# Which nanobody side chains suit a FadR/GntR family regulator?

The target is a FadR/GntR family transcriptional regulator from Ruegeria haliotis.

Target sequence: MPENFQSKEQLEDAANSLQVLPSGSTSRDVLDALSEMIEAEGLRIGDRLPPEVAIARQLGIGRAKVREALTSWQSMGIVVRNKKAGTRLAA

Starting nanobody, with residues counted straight along the chain: QVQLQESGGGLVQPGGSLRLSCAASGSTVSSYDLGWYRQPPGKQREWVATIEKGGTIYYADSVKGRFAISRDNAKNTVYLQMNDLKPEDTAVYYCNALDDDDSSWGQGTQVTVSS

Here is the predicted structure of the unmutated complex.
């Protein structure tokens, strides 16, 4: 079966649906925003999420909070993370 | 904690130019990814441009080719040169500094592009 292929530009374009979060937003708020992006962009299992830095930039929050959110989803099996391949939706 | 103050906003005709400045204090800008965001009337704040601490620059599609972000570490200041301004560029423009832990925002400067 063909693997899902997304260009860096397509990943950054998907991040454009993320809206800036208020100061003091939590990791849960990040996850809610990512869920909305996944639904709005029609992302499916195997699809990549935008890079962590692009997510942080679009949300206007620190990278550590994005990392915490993605790590939480990884522990729940919702995403898989790879230094070279990025973060991919797994459930 | 870095404090940010924007300046340089104003009223300009379509096709005109403005240069926004964001002066930082309390910390050095070289430690941050620096960005400009804007909030158009009645809309949510949206990302415009970023210069990462390593120097890589990104722009929103709507401003590519018209806006230029730059940083002057010696003056502890980030700039947004805005050329070929359009009415849809009307917004309050905010400076932002991101590090791993948090973000800092300025109070904003109004840019109005009108005939």
């Amino acid at each position: 079966m063909p693997e899902n292929f997304q260009s860096k530009e397509q990943l950054e374009d998907a991040a454009n649906s993320l809206q800036v979060l208020p100061s003091g937003s939590t990791s849960r708020d990040v996850l809610d925003a990512l869920s909305e992006m996944i639904e709005a962009e029609g992302l499916r299992i195997g699809d990549r999420l935008p890079p962590e830095v692009a997510i942080a930039r679009q949300l206007g929050i620190g990278r550590a909070k994005v990392r915490e959110a993605l790590t939480s989803w990884q522990s729940m099996g919702i995403v898989v993370r790879n230094k070279k391949a990025g973060t991919r939706l797994a459930a | 904690q870095v404090q940010l103050q924007e300046s340089g906003g104003g009223l300009v005709q379509p096709g005109g130019s403005l240069r926004l400045s964001c002066a930082a204090s309390g910390s050095t800008v070289s430690s941050y990814d620096l960005g400009w965001y804007r909030q158009p009337p009645g809309k949510q704040r949206e990302w415009v441009a970023t210069i990462e601490k390593g120097g890589t620059i990104y722009y929103a599609d709507s401003v590519k080719g018209r806006f230029a972000i730059s940083r002057d570490n010696a003056k502890n200041t980030v700039y947004l040169q805005m050329n070929d301004l359009k009415p849809e560029d009307t917004a309050v423009y905010y400076c932002n500094a991101l590090d791993d832990d948090d973000s800092s925002w300025g109070q904003g400067t109004q840019v109005t592009v009108s005939s």

Nobody has measured any of this binding: the structures and the outcomes below are all computed predictions.

## 1. Threonine 28 to serine, leucine 98 to isoleucine

Two replacements arrive together. Thr28, in CDR1, has no steady contact with the target. Leu98, in CDR3, rests against the target's Gly60 and Ile61.

Assuming the binder acquires both replacements, the complex with the target is predicted to be more stable. They are kept, and this version becomes the running best.

Ser28 still has no steady contact, and Ile98 covers the same Gly60 and Ile61. The contact list therefore doesn't explain the gain. Isoleucine's branched shape may fit this nonpolar spot a little better, but the pair can't be split to prove it.

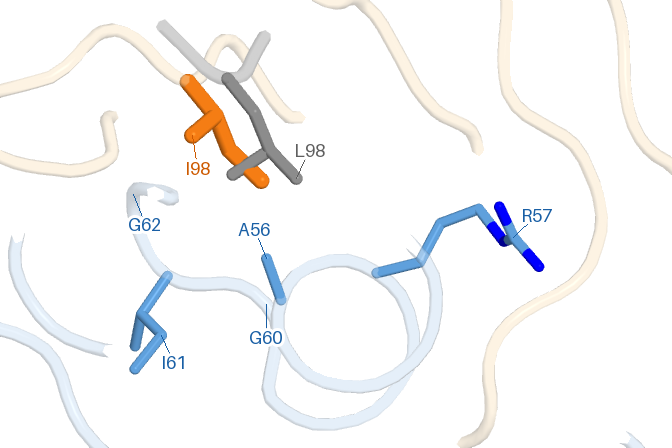
Close-up of leucine 98 to isoleucine, with the old side chain in gray, the new one in orange and the target's Ala56, Arg57, Gly60, Ile61 and Gly62 in blue. These views use one predicted model apiece and draw its polar contacts as dashes; the text goes by what most predictions agree on, which may be fewer bonds.

## 2. Aspartate 101 to tyrosine, serine 103 to histidine

Both positions are in CDR3. Asp101 has no steady partner on the target, while the side chain of Ser103 hydrogen-bonds to the backbone of the target's Gly60.

In terms of binding the target, this pair presumably makes the binder inferior to the running best, which stays as it was.

Tyr101 now leans on the target's Ala64, and His103 sits against Ser23 and Ile61. In exchange, the bond from position 103 to Gly60 disappears, as does a hydrogen bond between the binder's Gln44 and the target's Gln19. The new surface contact probably doesn't repay those lost polar contacts.

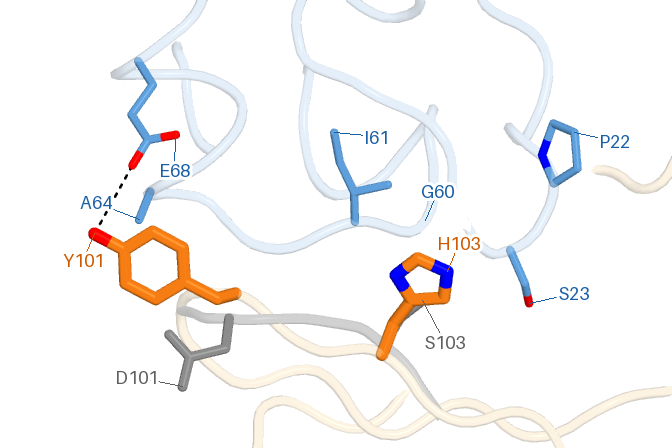
Close-up of serine 103 to histidine and aspartate 101 to tyrosine, with the target's Pro22, Ser23, Gly60, Ile61, Ala64 and Glu68 drawn.

## 3. Serine 103 to methionine

This is a single replacement at the same CDR3 serine, whose side chain hydrogen-bonds to the backbone of the target's Gly60.

With methionine 103 introduced, the predicted affinity of the binder for the target falls, and by a large margin. The running best is unchanged.

The model can't place this complex reliably, so there are no new contacts to read. Methionine is longer than serine and its side chain can't replace the hydrogen bond, which may be enough to spoil the fit.

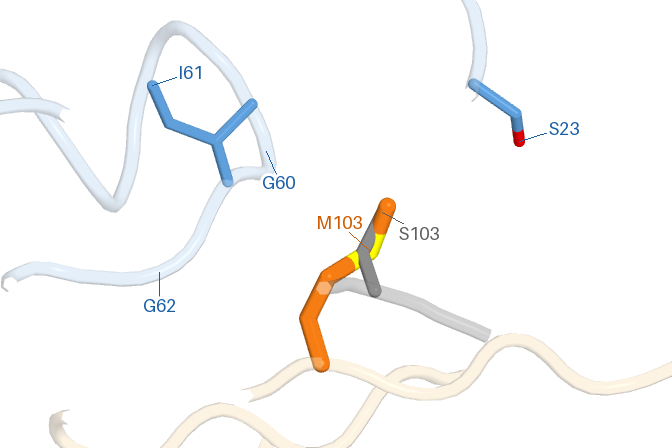
Close-up of serine 103 to methionine, with the target's Ser23, Gly60, Ile61 and Gly62 drawn.

## 4. Asparagine 96 to tyrosine, aspartate 102 to glutamate

Two more CDR3 positions change here. Asn96 only grazes the target's Gly60, and Asp102 has an equally slight contact with the target's Gly24.

The predicted binding outcome for this pair, with the running best as the point of comparison, is a heavy loss. Neither replacement is carried forward.

Again the placement is too uncertain to give trustworthy contacts. Tyrosine is much bulkier than asparagine and could crowd the loop, but glutamate came in at the same time, so the blame can't be assigned.

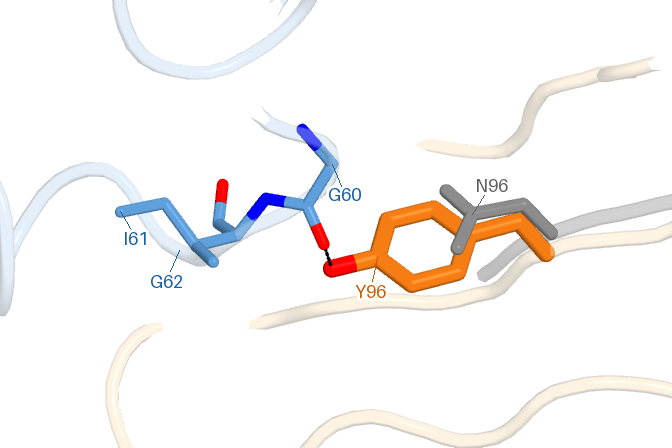
Close-up of asparagine 96 to tyrosine, with the target's Gly60, Ile61 and Gly62 drawn.

## 5. Threonine 50 to histidine, isoleucine 98 to tyrosine

Thr50, in CDR2, lies against the target's Arg57. Ile98 covers the target's Gly60 and Ile61.

The interface with the target after these two replacements is predicted to be far less stable, and the running best stands.

His50 keeps its contact with Arg57. Tyr98 still reaches Ile61 but no longer touches Gly60. A large ring with a polar hydroxyl is probably a poorer match for this small nonpolar patch than isoleucine, though histidine 50 may share the cost.

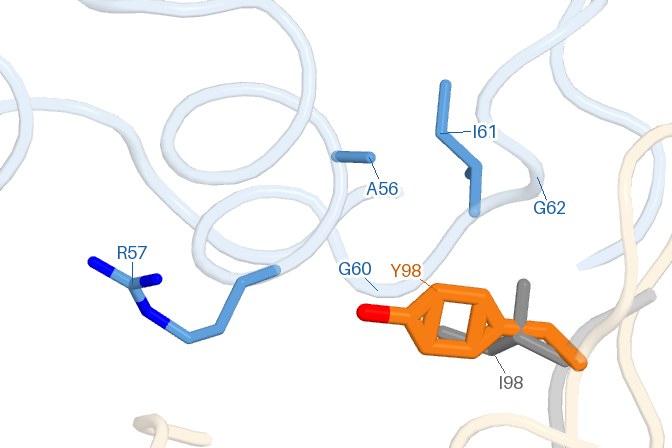
Close-up of isoleucine 98 to tyrosine, with the target's Ala56, Arg57, Gly60, Ile61 and Gly62 drawn.

## 6. Aspartate 100 to glutamate

Asp100, in CDR3, sits against the target's Ala64 in the running best.

Relative to the running best, glutamate 100 is predicted to make the interaction with the target neither stronger nor weaker. It isn't carried forward.

Glu100 forms a salt bridge with the target's Arg67, and the backbone at this position hydrogen-bonds with the backbone of Arg63 and Ala64. That looks like an improvement on paper. One plausible reason it doesn't count for more is that holding a longer, flexible side chain in place has its own cost.

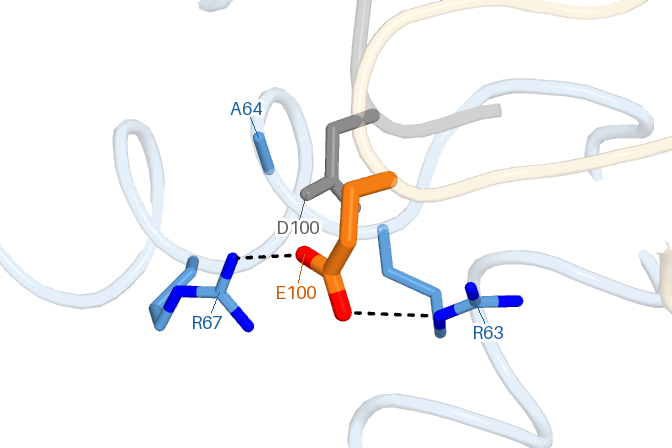
Close-up of aspartate 100 to glutamate, with the target's Arg63, Ala64 and Arg67 drawn.

## 7. Aspartate 100 to tryptophan

The same position is replaced again, starting from the same aspartate beside the target's Ala64.

Assuming the binder acquires tryptophan 100, the complex with the target is predicted to be about as stable as before. The running best keeps its aspartate.

Trp100 spreads over the target's Arg63, Ala64 and Arg67, with backbone-to-backbone hydrogen bonds to Arg63 and Ala64. An aromatic ring can sit favorably against arginine, which may make up for the missing negative charge.

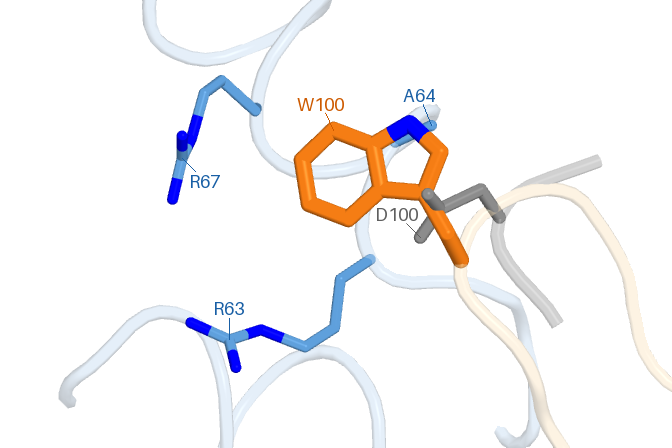
Close-up of aspartate 100 to tryptophan, with the target's Arg63, Ala64 and Arg67 drawn.

## 8. Aspartate 33 to valine, aspartate 100 to asparagine

Asp33, in CDR1, forms a salt bridge with the target's Arg63. Asp100 rests against Ala64.

In terms of binding the target, this pair presumably leaves the binder on par with the running best, which doesn't change.

Val33 has no steady contact, so the salt bridge is gone. Asn100 makes only slight contact with the target's Gly62, Ala64 and Lys65. Losing two negative charges next to an arginine might be expected to hurt, but the prediction doesn't show it. Perhaps the salt bridge earns little because both charges must give up water to form it.

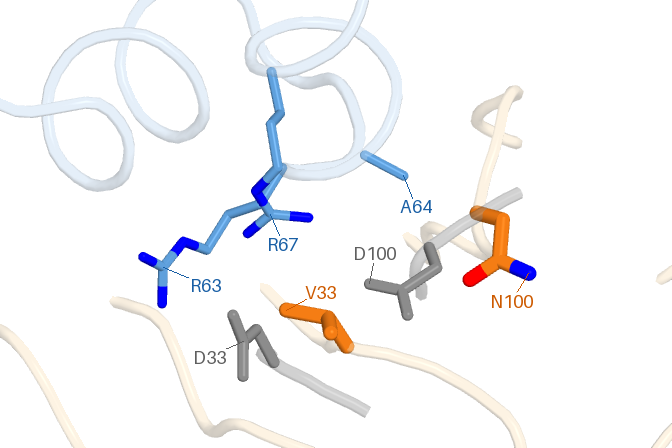
Close-up of aspartate 100 to asparagine and aspartate 33 to valine, with the target's Arg63, Ala64 and Arg67 drawn.

## 9. Threonine 50 to valine, aspartate 101 to isoleucine

Thr50 touches the target's Arg57, and Asp101 has no steady partner.

With both replacements introduced, the predicted affinity of the binder for the target holds roughly steady. Neither is kept.

Val50 stays against Arg57, and the backbone of Ile101 hydrogen-bonds to the target's Lys65. Elsewhere, the binder's Tyr58 gains Val53 and its Asp102 gains Ser23, while Trp47 loses Gln58 and Ser103 loses its bond to Gly60. The binder's Asp61 also trades one like-charged neighbor, Asp13, for another, Glu12. The gains and losses may simply cancel.

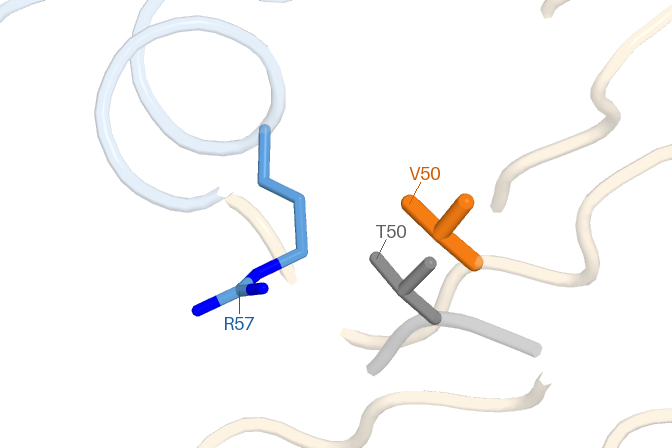
Close-up of threonine 50 to valine, with the target's Arg57 drawn.

## 10. Aspartate 101 to glutamate, serine 103 to arginine

Asp101 again starts without a steady contact, and the Ser103 side chain holds the backbone of the target's Gly60.

The binding outcome for this pair, with the running best as the point of comparison, is a predicted loss. The running best remains in place.

Glu101 finds no steady partner. Arg103 keeps the bond to the Gly60 backbone, adds hydrogen bonds to the backbone of Leu21 and Pro22, and lies against Ile61. On contacts alone this ought to look better, so they don't explain the result.

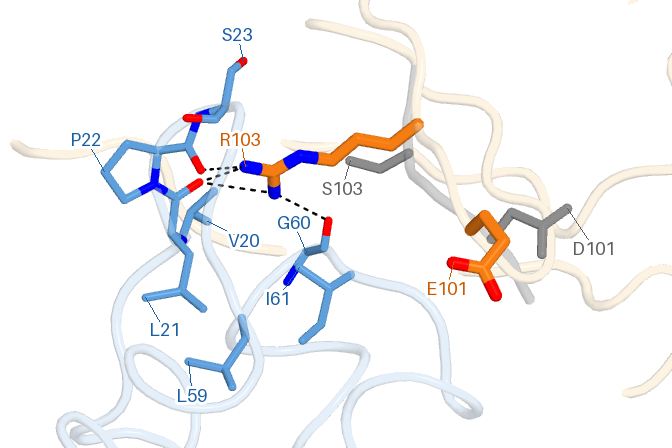
Close-up of serine 103 to arginine and aspartate 101 to glutamate, with the target's Val20, Leu21, Pro22, Ser23, Leu59, Gly60 and Ile61 drawn.

## 11. Tyrosine 58 to tryptophan, serine 103 to arginine

Tyr58, in CDR2, lies against the target's Arg57. Ser103 bonds to the Gly60 backbone as before.

The interface with the target after this pair of replacements is plausibly much less stable, by prediction. Nothing is carried forward.

Trp58 keeps Arg57, and Arg103 hydrogen-bonds to the backbone of Leu21, Pro22 and Gly60 while touching Gly60 and Ile61. Once more the contacts give no explanation. The larger side chains may strain the fit in ways a contact list can't show.

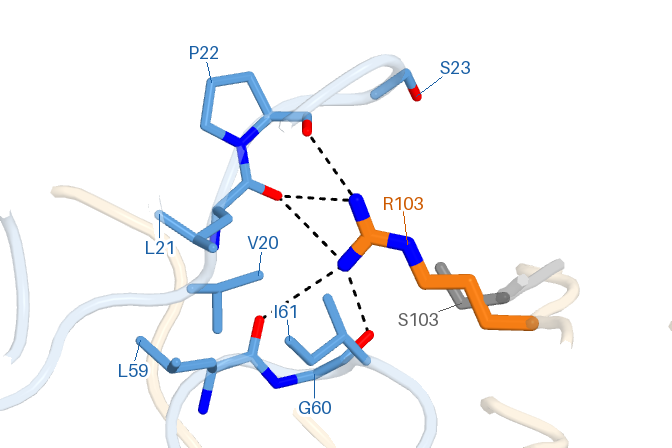
Close-up of serine 103 to arginine, with the target's Val20, Leu21, Pro22, Ser23, Leu59, Gly60 and Ile61 drawn.

## 12. Isoleucine 98 to phenylalanine

This replacement stands alone. Ile98 covers the target's Gly60 and Ile61.

Relative to the running best, phenylalanine 98 is predicted to make the interaction with the target weaker, so isoleucine stays.

Phe98 touches Ile61 and Gly62 but leaves Gly60. The hydrogen bond from Ser103 to Gly60 is lost as well, and the binder's Asp61 comes near the like-charged Glu12. Phenylalanine is fully nonpolar, so its size and shape are the likelier problem.

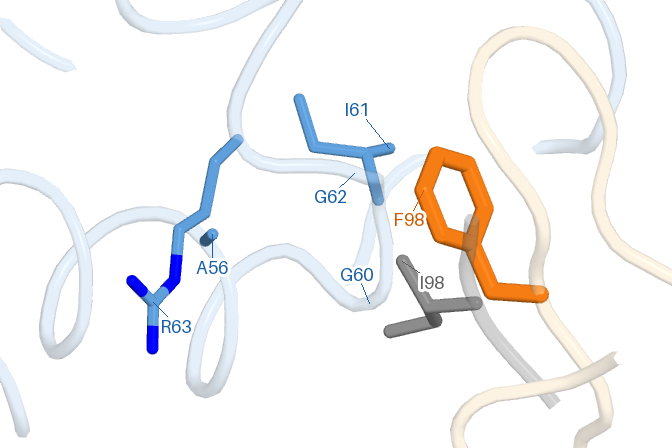
Close-up of isoleucine 98 to phenylalanine, with the target's Ala56, Gly60, Ile61, Gly62 and Arg63 drawn.

## 13. Aspartate 33 to asparagine, tyrosine 58 to threonine

Asp33 has its salt bridge with the target's Arg63, and Tyr58 lies against Arg57.

Assuming the binder acquires both, the complex with the target is predicted to be about as stable as before. The running best is unchanged.

Asn33 has no steady contact, and Thr58 hardly reaches Arg57. The binder's Thr50 also loses Arg57. On the other side of the ledger, the binder's Asp61 is no longer close to the like-charged Asp13, and that relief may offset some of the loss.

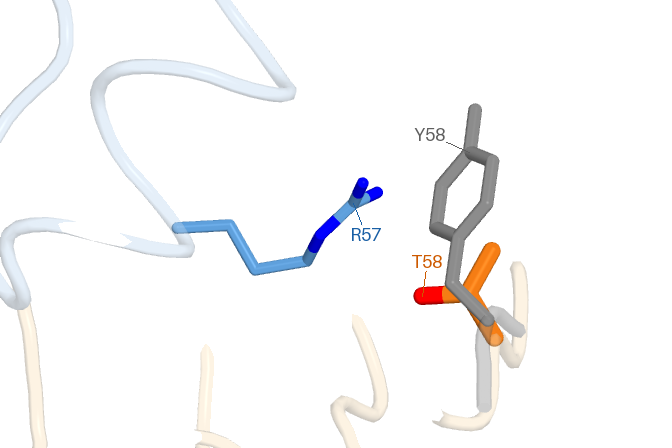
Close-up of tyrosine 58 to threonine, with the target's Arg57 drawn.

## 14. Aspartate 33 to tryptophan, isoleucine 98 to tyrosine

Asp33 pairs with the target's Arg63, and Ile98 covers Gly60 and Ile61.

In terms of binding the target, this pair presumably makes the binder inferior to the running best, and it is dropped.

Trp33 has only a glancing contact with Arg63. Tyr98 touches Ile61 and Gly62 but not Gly60, and the binder's Trp47 loses Gln58. Asp61 moves from Asp13 to Glu12, which is no friendlier. Tyrosine's bulk at the nonpolar patch is a likely contributor, though the pair isn't separated.

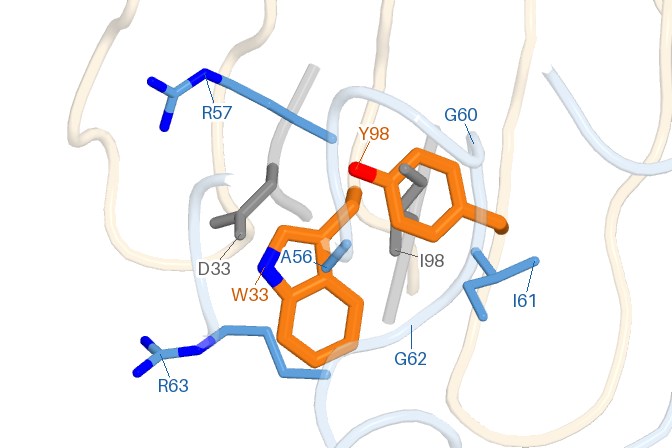
Close-up of isoleucine 98 to tyrosine and aspartate 33 to tryptophan, with the target's Ala56, Arg57, Gly60, Ile61, Gly62 and Arg63 drawn.

## 15. Threonine 50 to glutamine, tyrosine 58 to glutamine

Both CDR2 residues lie against the target's Arg57.

With the two glutamines introduced, the predicted affinity of the binder for the target rises. Both are carried forward into a new running best.

Gln50 stays against Arg57, and Gln58 hydrogen-bonds to it. The binder's Asp100 also gains a salt bridge with Arg63, although Lys53 now sits near that same positive charge and Tyr37 loses Gly60. Glutamine is polar and uncharged, so it can plausibly satisfy an arginine without repelling it. How much each glutamine contributes is unknown.

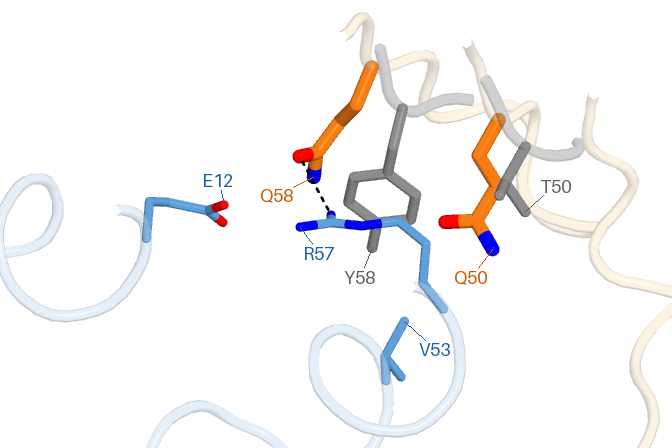
Close-up of tyrosine 58 to glutamine and threonine 50 to glutamine, with the target's Glu12, Val53 and Arg57 drawn.

## 16. Aspartate 102 to histidine

Asp102 is the last of four consecutive aspartates in CDR3 and makes only slight contact with the target's Gly62.

The binding outcome for histidine 102, with the running best as the point of comparison, is a predicted gain. It is kept, and the running best moves on.

His102 makes the same slight contact with Gly62, so the interface doesn't explain the gain. Removing one negative charge from a crowded acidic stretch may ease repulsion within the loop.

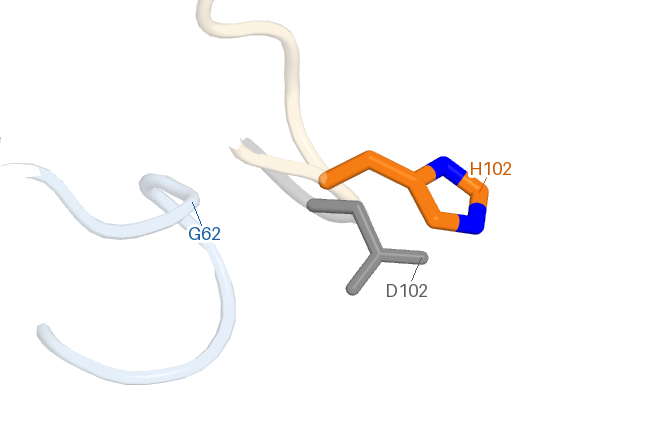
Close-up of aspartate 102 to histidine, with the target's Gly62 drawn.

## 17. Isoleucine 98 to glycine

Ile98 covers the target's Gly60 and Ile61, and its backbone hydrogen-bonds to Arg63.

The interface with the target after this replacement is plausibly far less stable, by prediction. Isoleucine stays.

Gly98 has no steady contact. The neighboring Asp99 loses its backbone bond with Arg63, Asp100 loses its salt bridge there, and Lys53 is no longer near it. Glycine has no side chain to fill the nonpolar patch, and its flexibility may loosen the loop.

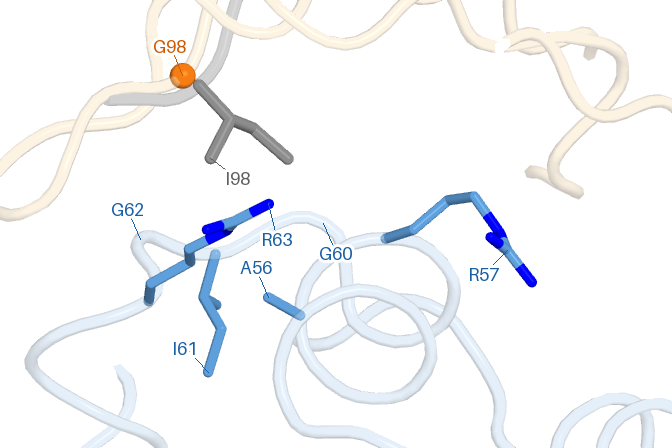
Close-up of isoleucine 98 to glycine, with the target's Ala56, Arg57, Gly60, Ile61, Gly62 and Arg63 drawn.

## 18. Aspartate 33 to isoleucine, isoleucine 98 to phenylalanine

Asp33 forms its salt bridge with the target's Arg63. Ile98 covers Gly60 and Ile61, with its backbone bonded to Arg63.

Relative to the running best, this pair is predicted to make the interaction with the target much weaker, and neither replacement is kept.

The modelled placement is too unsure to read contacts from. Phenylalanine's bulk at position 98 is a reasonable suspect, but the share due to isoleucine 33 can't be told.

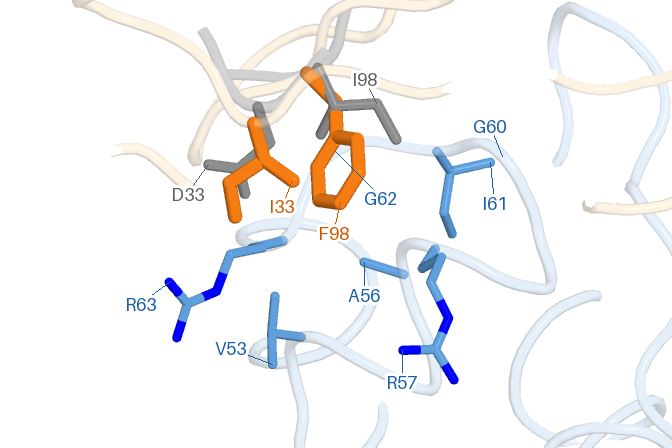
Close-up of isoleucine 98 to phenylalanine and aspartate 33 to isoleucine, with the target's Val53, Ala56, Arg57, Gly60, Ile61, Gly62 and Arg63 drawn.

## The overall best

The best design is the one from step 16, with serine 28, glutamine 50, glutamine 58, isoleucine 98 and histidine 102. It is predicted to bind far better than the starting nanobody.

Final sequence: QVQLQESGGGLVQPGGSLRLSCAASGSSVSSYDLGWYRQPPGKQREWVAQIEKGGTIQYADSVKGRFAISRDNAKNTVYLQMNDLKPEDTAVYYCNAIDDDHSSWGQGTQVTVSS

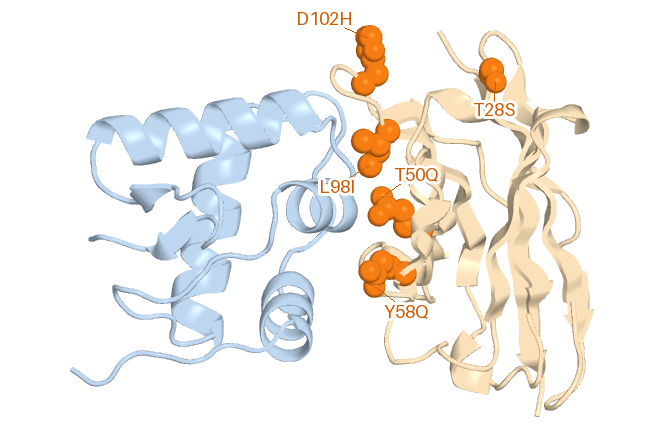
The whole final complex, with the target in pale blue, the binder in pale orange and the side chains that differ from the start as orange spheres.

## What this target wants from a binder

The predictions favor a compact, branched nonpolar side chain at position 98, against the target's Gly60 and Ile61. Phenylalanine alone is worse, glycine alone is far worse, and tyrosine appears only in losing pairs. Isoleucine's edge over leucine is less certain, because it arrived with serine 28.

Position 103 favors small, polar serine, which can bond to the Gly60 backbone. Methionine alone is far worse, and histidine and arginine both appear in losing pairs. Extra contacts from arginine are no guarantee of a gain.

Positions 50 and 58 face Arg57 and favor glutamine, at least as a pair. Valine 50 and threonine 58 look tolerable in their pairs, while histidine 50 and tryptophan 58 appear only in losing ones.

Position 100 is forgiving: glutamate and tryptophan each match aspartate. The salt bridge from Asp33 to Arg63 also looks dispensable, since valine and asparagine do no clear harm in their pairs. Histidine suits position 102, for reasons the contacts don't show.

The framework residues Tyr37, Arg45 and Trp105 meet Val20, Trp47 meets Arg57 and Gln58, and Gln44 bonds to Gln19. None of them was varied, so keeping them is the cautious choice. Above all, avoid bulk at 98 and 103, and don't judge a replacement by its number of contacts alone.